Client: The target is a conserved phage C-terminal domain-containing protein from Vibrio harveyi group, or possibly one domain of it. What is the site like, and how does this 75-residue minibinder meet it?

Target: MTTALIKKFVMMPLSTFESDSFNGLSLGAKELLWVILAKYNGSNNGQLDVSWDNCKKSIPARRAGTFERSKAELLKSGLLVATESATEEHHTKQTFGLNWVNNRFSDDHFECASRVLDYLNAKRKELYSKLSLRHRDMRAVESNLRSIRIIMRQGYTEDQIKIVIDHLVQYWGESEKMRSYLTVPTIFNTAKFESKLDNALHWKDNHSGN

Starting binder: MDALEAMVKMMEKAKANGEPVEDVLSMFIAFIKASIDQFTKEDKEEFIEELDALGEEYPEFKEQFEKLKEIVKSS

Folding the sequences together gives this model.
């Protein structure tokens, strides 16, 4: 079971953390930004409390002056914006918002692993449909997605992985016993993946020509 | 993307660019310290388990994940 704090809060898109705005920040400003992200809960953008008292126990800065310089960096960069208070009461603190919150991550191993799992399930479904058998998807749970990411982390491309899947669906699809091997743990075994790729590339060369 | 995914991507980028991975770790320590009052005992246990899983997935960053575990355990 994953906590709501760990899994639902932080949406920093690839474009933001690759941006000149982010990478031009001092370490202190980057640390402060992460503290602000820790306080973001999905519903409180524009209402964030960015004060020395609220941040001081979390950041390495030992003095309010250092904190204020980091906060000024964030405001100048445009990553943090001052917002109007939700109330007109004289006692309301200045509130802040994160300027990129609605962006989504687009190109990484996490998205690629999801696409690979979808591809495997589509090929399994196609195979089982031809045999008039019922198909159940491999679930999109973290253990499955992580296994795929580990293979990608070893330098295998999405295209190479798809070639392996194509070959194994054809080769293992011949019998009930062999079809049972079309699972994420079996296919994405790090000790055996290189040989699976070699076999799949050989198979593809003999079926695709060049 | 969740906070752990973002941290991993930042560490990968830092390594690829020849920048200190420890700067990314410093950012995430600040993140944990800002969050820790909201962690139940179960939340801490789950977080430690996820850090262990990340250490298996990213052995090149295992030392950093171990440091993060120590921050959680000491809280």
């Amino acid at each position: 079971m994953t906590t709501a704090l760990i899994k639902k809060f932080v949406m920093m898109p690839l474009s933001t953390f690759e941006s000149d705005s982010f990478n031009g920040l001092s370490l202190g400003a980057k640390e402060l930004l992460w503290v602000i992200l820790a306080k973001y809960n999905g519903s409180n953008n524009g209402q964030l409390d960015v004060s020395w008292d609220n941040c001081k126990k979390s950041i390495p800065a030992r003095r309010a002056g250092t904190f204020e310089r980091s906060k000024a960096e964030l405001l100048k960069s445009g990553l943090l914006v001052a917002t109007e208070s939700a109330t007109e009461e004289h006692h309301t603190k200045q509130t802040f918002g994160l300027n990129w919150v609605n962006n989504r991550f687009s190109d990484d191993h996490f998205e690629c692993a999801s696409r690979v799992l979808d591809y495997l399930n589509a090929k399994r479904k196609e195979l089982y449909s031809k045999l008039s058998l019922r198909h159940r998807d491999m679930r999109a749970v973290e253990s499955n997605l992580r296994s795929i990411r580990i293979i990608m982390r070893q330098g295998y491309t999405e295209d190479q992985i798809k070639i392996v899947i194509d070959h194994l669906v054809q080769y293992w699809g011949e019998s009930e016993k062999m079809r049972s091997y079309l699972t994420v743990p079996t296919i994405f075994n790090t000790a055996k993946f290189e040989s699976k790729l070699d076999n799949a590339l050989h198979w593809k060369d003999n079926h695709s020509g060049n | 993307m969740d906070a752990l995914e973002a941290m991993v991507k930042m560490m990968e980028k830092a390594k690829a660019n020849g920048e200190p991975v420890e700067d990314v770790l410093s950012m995430f320590i600040a993140f944990i310290k800002a969050s820790i009052d909201q962690f139940t005992k179960e939340d801490k246990e789950e977080f430690i388990e996820e850090l262990d899983a990340l250490g298996e997935e990213y052995p090149e960053f295992k030392e950093q994940f171990e440091k993060l575990k120590e921050i959680v355990k000491s809280s």

Consultant: The site is largely helical, with hydrophobic side chains such as the target's Leu5, Phe17, Leu27 and Trp34 alongside charged ones such as its Lys7 and Glu31. The binder meets it mainly through the first two of its three helices. Nothing here is measured; every structure and every effect on binding is a prediction. Each design is made from, and compared with, the best so far, called the template.

Client: Is A3I/A30G better, worse or the same as the starting binder?

Consultant: Far worse, by prediction. Binder Ala3, in helix 1, only grazes target Ile6 and Val10, and binder Ala30, in helix 2, grazes target Glu31, Val35 and Ser58. The edited binder cannot be placed reliably. Isoleucine may crowd the interface, or glycine may loosen the helix.

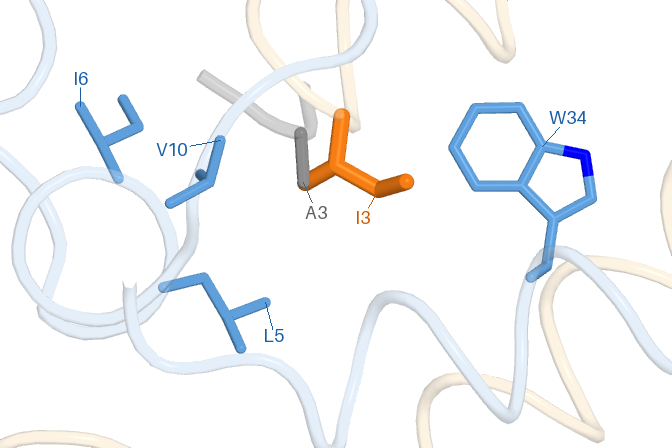
A3I near target Leu5, Ile6, Val10 and Trp34, with the old side chain gray, the new one orange and target residues blue. The close-ups each come from a single predicted structure, whose polar contacts are dashed; the text counts only contacts that most of the models share.

Client: Explain how E5K/F31L/E50R changes binding.

Consultant: It sharply erodes predicted binding, leaving no dependable arrangement. In the template, binder Phe31 in helix 2 rests against target Val10, Trp34 and Ala38, binder Glu50 in helix 3 pairs with target Lys7, and binder Glu5 has no lasting partner. Losing the ring or reversing the charge opposite that lysine could each hurt.

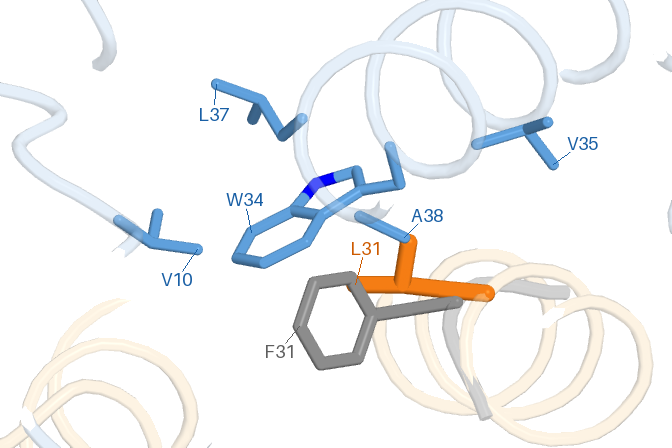
F31L overlaid on the earlier design's pose, beside target Val10, Trp34 and Ala38.

Client: Briefly: F31H/E60Y and binding?

Consultant: They greatly impair modelled binding, and the binder's placement becomes uncertain. Binder Glu60 sits in a loop without steady target contact, so suspicion falls on position 31, where a smaller, more polar ring probably suits the hydrophobic surface poorly.

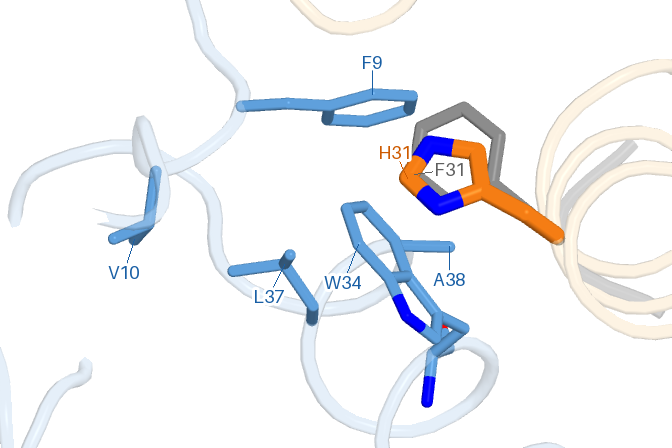
F31H with target Phe9, Val10, Trp34, Leu37 and Ala38.

Client: Does F28M/A53N compromise recognition of the target?

Consultant: No, predicted recognition improves, and this becomes the template. Binder Met28 in helix 2 touches target Trp34 as the phenylalanine does, while position 53 in helix 3 stays off the interface. Binder Lys13 gains a hydrogen bond to target Asn23, and binder Met10 leaves target Phe22. Flexible methionine may fit the tryptophan more easily, though neither edit is isolated.

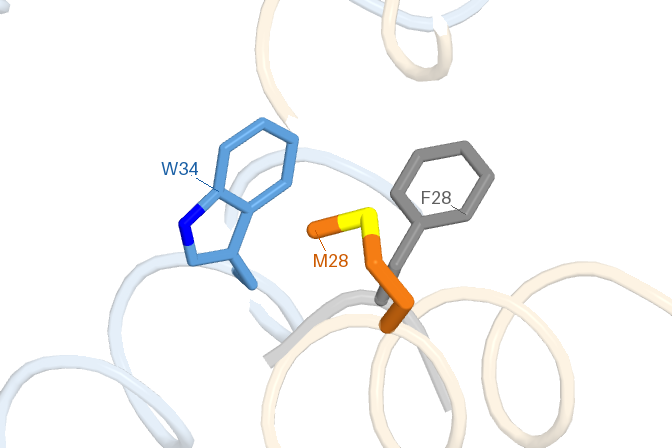
F28M beside target Trp34.

Client: Does M27H/F31Y cost us anything in binding?

Consultant: Yes, a great deal of predicted binding is lost, with no reliable placement. In the template, binder Met27 in helix 2 lies among target Leu27, Lys30, Glu31 and Trp34, and binder Phe31 covers target Trp34 and Ala38. Both edits add polar groups that may be costly to bury there.

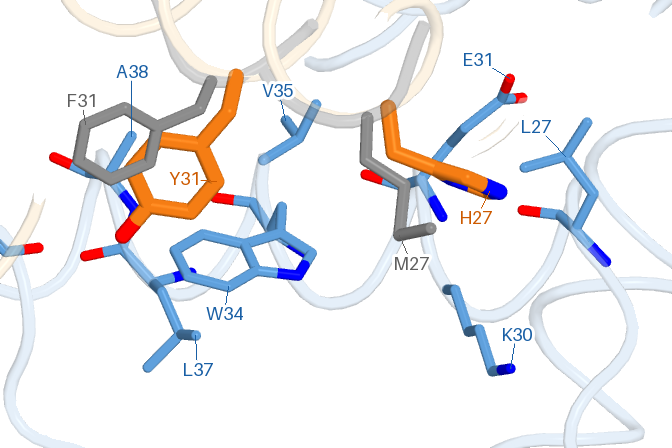
M27H/F31Y overlaid on the earlier design's pose, near target Leu27, Lys30, Glu31, Trp34 and Ala38.

Client: Is M27I/F31N better, worse or the same as the template?

Consultant: Far worse in the model, which finds no convincing way to seat it. The same two contacts with target Trp34 are at stake. Branched isoleucine lacks methionine's reach, and small, polar asparagine offers little of phenylalanine's hydrophobic surface; either could be responsible.

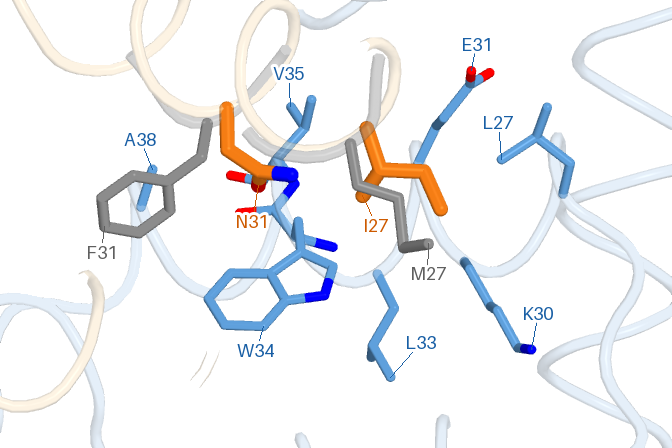
M27I/F31N overlaid on the earlier design's pose, near target Leu27, Glu31, Trp34 and Ala38.

Client: How does M27Y/D43L change binding?

Consultant: It erodes predicted binding. Binder Tyr27 keeps methionine's neighbours, and binder Leu43 in helix 3 reaches target Leu5, where aspartate has no steady contact. However, binder Ala6 loses target Trp34, and binder Lys13 loses its bond to target Asn23. The bulky tyrosine may displace helix 1.

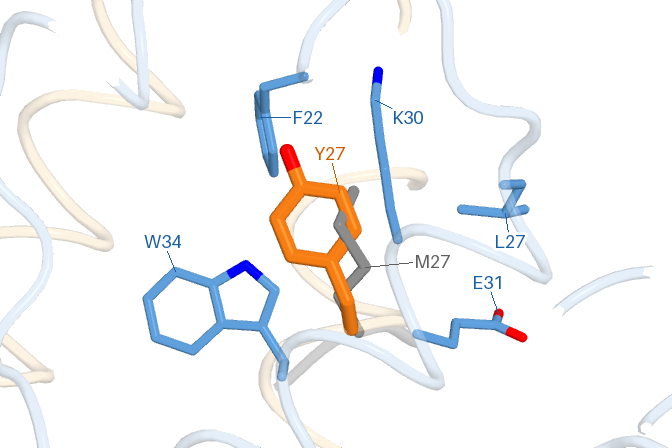
M27Y among target Phe22, Leu27, Lys30, Glu31 and Trp34.

Client: Briefly: K13R/E49R and binding?

Consultant: They improve it, by prediction, and both join the template. The edited sites hardly explain why: binder Arg13 in helix 1 only brushes target Asn23, giving up lysine's hydrogen bond, and position 49 in helix 3 has no stable contact either way. Elsewhere, binder Met1 gains a backbone-to-backbone hydrogen bond with target Met12, binder Ala3 meets target Trp34, and binder Met10 regains target Phe22.

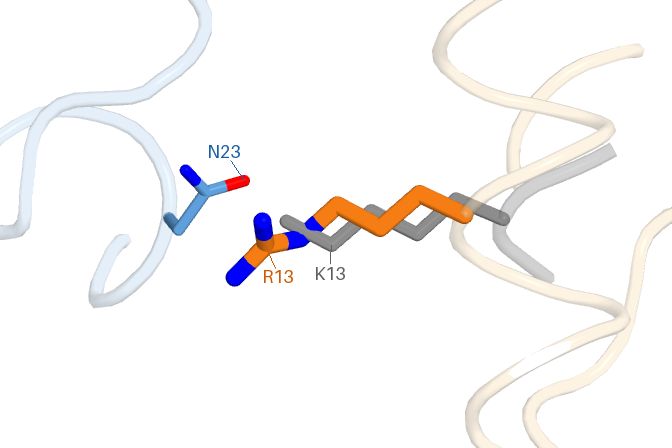
K13R beside target Asn23.

Client: Does M27F/F39I compromise recognition?

Consultant: Yes, modelled recognition is severely compromised. Binder Phe27 retains methionine's partners, but at loop position 39 isoleucine loses phenylalanine's hold on target Leu5. Binder Ala3 also leaves target Trp34, although binder Arg13 gains a bond to the backbone of target Phe17. The loop may need the ring's reach.

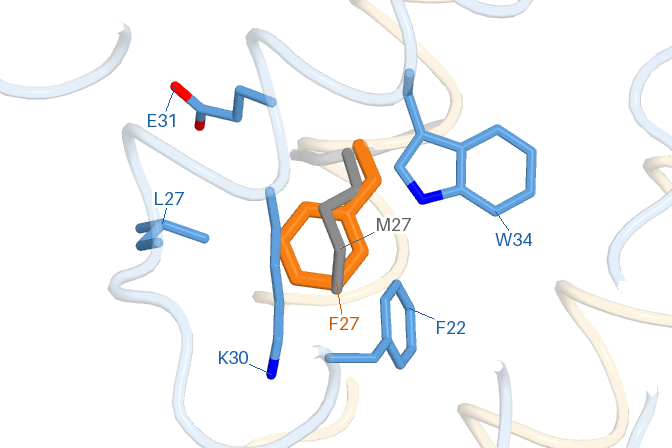
M27F among target Phe22, Leu27, Lys30, Glu31 and Trp34.

Client: Does D23E/A34I cost us anything?

Consultant: Yes, predicted binding falls steeply. In helix 2, binder Glu23 stays against target Leu27, and binder Ile34 adds target Ala38 and Ser58 to alanine's contact with Val35. Yet binder Ser26, Met27 and Lys33 lose target Glu31, Trp34 and Ser58, respectively. The larger residue at 34 may wedge the helix out of position.

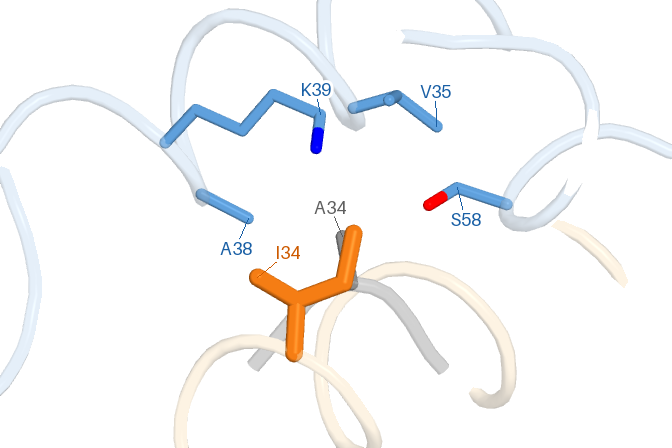
A34I near target Val35, Ala38, Lys39 and Ser58.

Client: Is A3P/A6L/D43E better, worse or the same?

Consultant: Better, as computed, and all three are carried forward. In helix 1, binder Pro3 and Leu6 keep the alanines' contacts with target Trp34; proline adds target Phe9, and leucine adds target Met12 and Phe17. Binder Glu43 forms a salt bridge with target Lys8, whereas aspartate merely skims target Leu5. Binder Phe31 and Ser35 also gain target Leu37 and Phe9, respectively. Proline is often tolerated at a helix's start, leucine plausibly fills hydrophobic space, and glutamate reaches farther, but the credit cannot be divided.

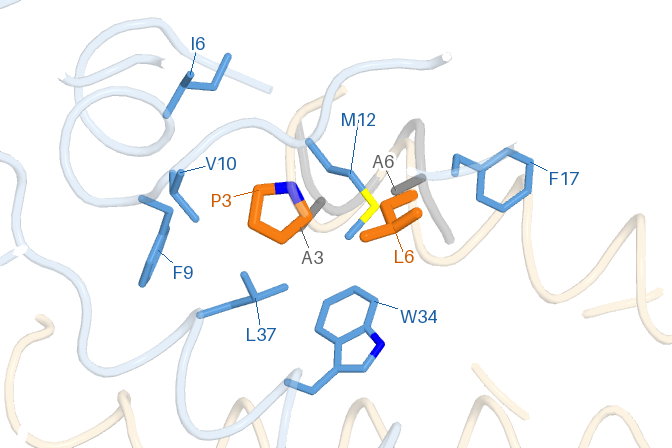
A3P/A6L with target Phe9, Met12, Phe17 and Trp34.

Client: Explain briefly how L4A/D23N changes binding.

Consultant: It weakens predicted binding. Binder Leu4 in helix 1 leans on target Met1, while alanine only grazes target Leu5. Binder Asn23 still touches target Leu27 but lacks aspartate's charge. Either the lost hydrophobic contact or the lost charge may matter.

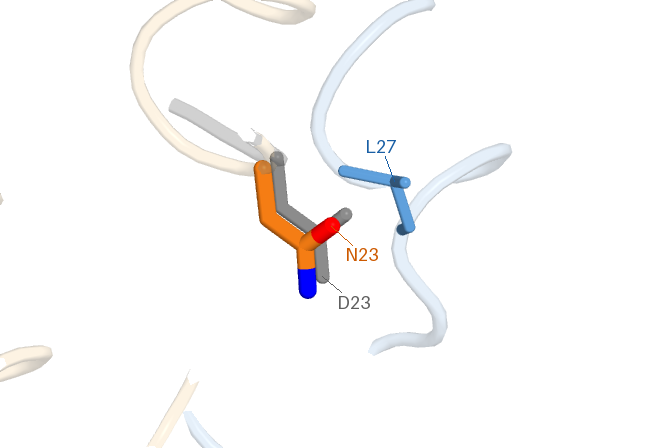
D23N beside target Leu27.

Client: In short: F31W/S35V and binding?

Consultant: They badly impair it in the model. Binder Trp31 keeps target Phe9, Trp34 and Ala38 but loses Leu37. Binder Val35 in helix 2 meets target Phe9 and Ala38, as serine does. These modest changes don't explain so large a drop; the bigger ring may fit awkwardly, or branched valine may strain the helix.

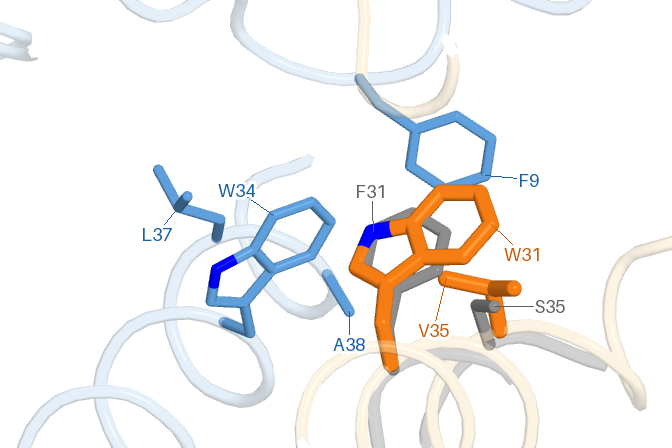
F31W/S35V with target Phe9, Trp34, Leu37 and Ala38.

Client: Does D23Y/F39Y compromise recognition?

Consultant: Yes, predicted recognition suffers. Binder Tyr23 remains against target Leu27, but binder Tyr39 trades phenylalanine's contacts with target Leu5 and Phe9 for glancing ones with target Ile6 and Lys8. Binder Ser26 also loses its hydrogen bond to target Glu31. The added hydroxyl at 39 may steer the ring off its hydrophobic patch.

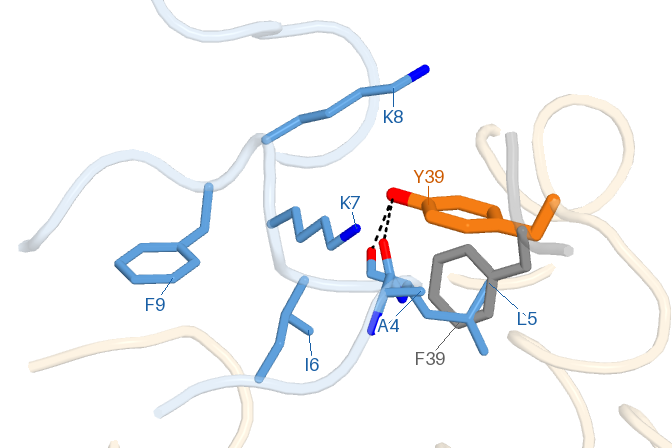
F39Y near target Leu5, Ile6, Lys8 and Phe9.

Client: Does R13K/M27E/E50Q cost us any binding?

Consultant: Yes, the predicted loss is large. Binder Lys13 keeps contact with target Phe17 and Asn23, but lacks arginine's salt bridge to target Glu18 and its bond to the Phe17 backbone. Binder Glu27 hydrogen-bonds to target Trp34 but leaves target Glu31, suggesting repulsion between like charges. Binder Gln50 adds a bond to the backbone of target Met1, apparently too little to compensate.

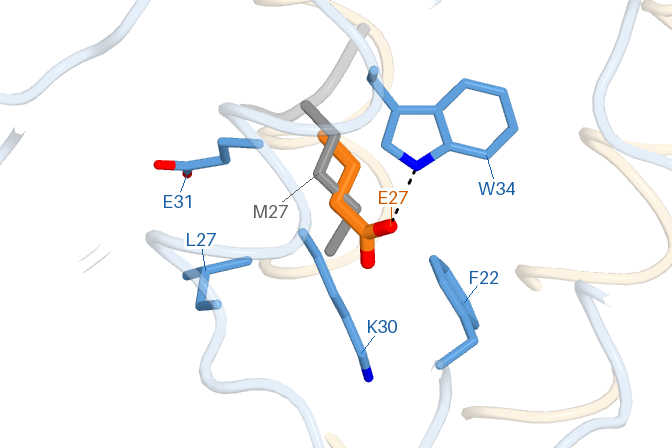
M27E among target Phe22, Leu27, Lys30, Glu31 and Trp34.

Client: Is M1A/R13D better, worse or the same?

Consultant: Far worse, by prediction. Binder Ala1 keeps the backbone bond to target Met12 and the contact with target Leu14, but no longer reaches target Phe17. Binder Asp13 loses all of arginine's interactions with target Phe17, Glu18 and Asn23. A short, negative side chain probably suits the neighbourhood of that glutamate poorly.

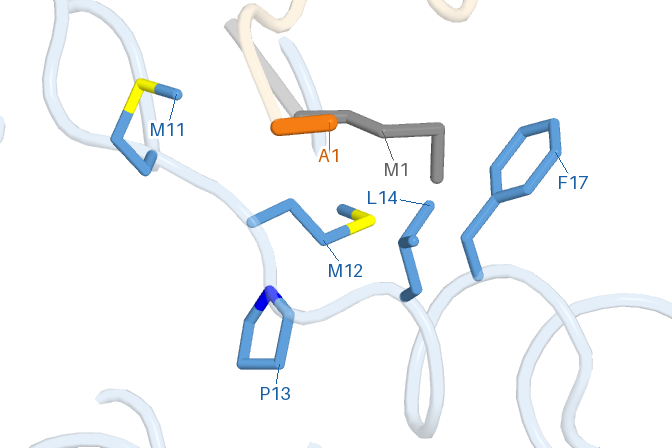
M1A near target Met12, Leu14 and Phe17.

Client: How does L6V/S26R change binding?

Consultant: It erodes modelled binding. Binder Val6 retains leucine's partners, and binder Arg26 in helix 2 replaces serine's hydrogen bond to target Glu31 with a salt bridge. However, binder Arg13 loses its bond to target Phe17's backbone, and binder Lys33 and Ser35 lose target Ser58 and Phe9, respectively. Shorter valine or bulkier arginine may shift how the helices sit.

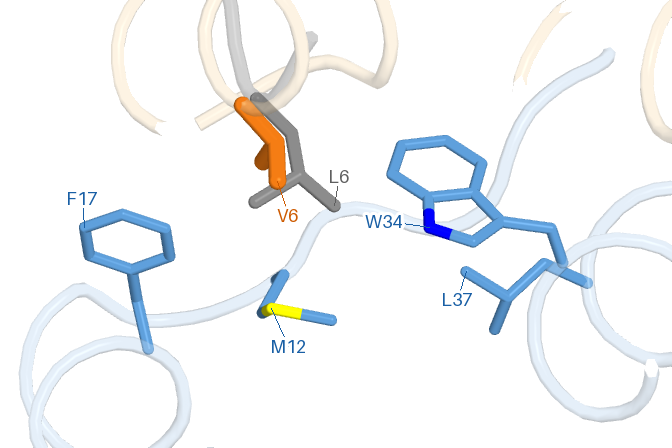
L6V with target Met12, Phe17, Trp34 and Leu37.

Client: Briefly: D23M/M27F and binding?

Consultant: They impair predicted binding. Both positions keep their target neighbours, but binder Ser26 loses target Glu31, and binder Lys33 loses target Ser58. A rigid ring at 27 may fit less well than methionine, which agrees with the other aromatic edits there, though none comes alone.

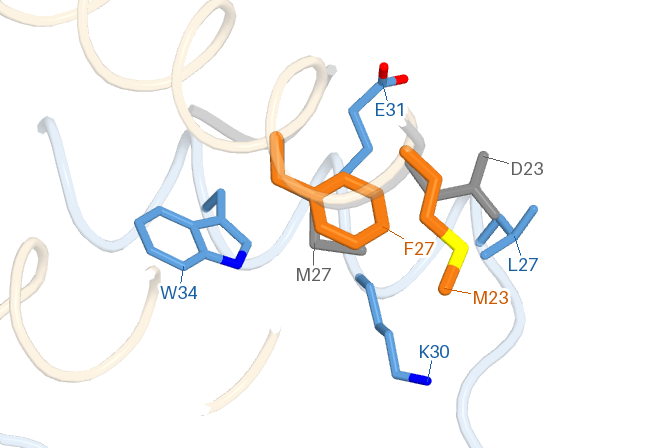
D23M/M27F with target Leu27, Lys30, Glu31 and Trp34.

Client: Which design is best overall?

Consultant: The one carrying A3P/A6L/K13R/F28M/D43E/E49R/A53N. It is predicted to bind far better than the starting binder, and its interface is modelled with confidence.

Final binder: MDPLELMVKMMERAKANGEPVEDVLSMMIAFIKASIDQFTKEEKEEFIRELDNLGEEYPEFKEQFEKLKEIVKSS

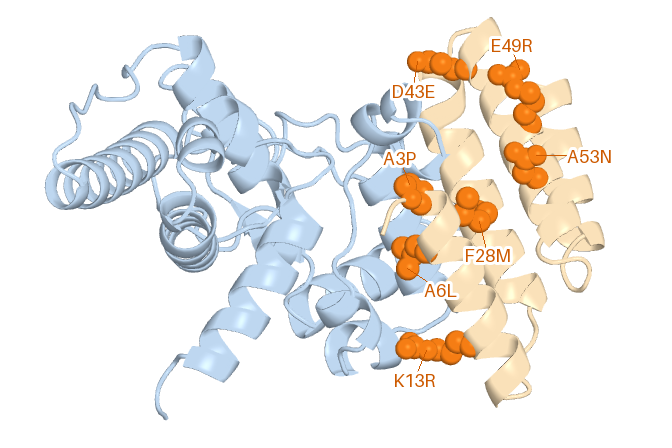
The final complex, with the target pale blue, the binder pale orange and side chains that differ from the start as orange spheres.

Client: What does this target want from a binder?

Consultant: The predictions favor a close hydrophobic fit around target Trp34, supplied by binder Pro3, Leu6, Met10, Met27, Met28 and Phe31. Every design replacing flexible Met27 or aromatic Phe31 fares worse, though always alongside other edits. Binder Met1 extends the cover to target Leu14 and Phe17, and binder Phe39 to target Leu5 and Phe9.

Around that core, they favor polar side chains of suitable reach: binder Arg13 for target Glu18, Asn23 and the Phe17 backbone, binder Ser26 for target Glu31, and binder Glu43 for target Lys8.

On the binder, they argue for keeping Asp23, and against acids at 13 or 27, rings at 27, polar or differently sized residues at 31, and added bulk at 26 or 34. A new contact is not favored when it comes at the expense of the fit elsewhere along the helices.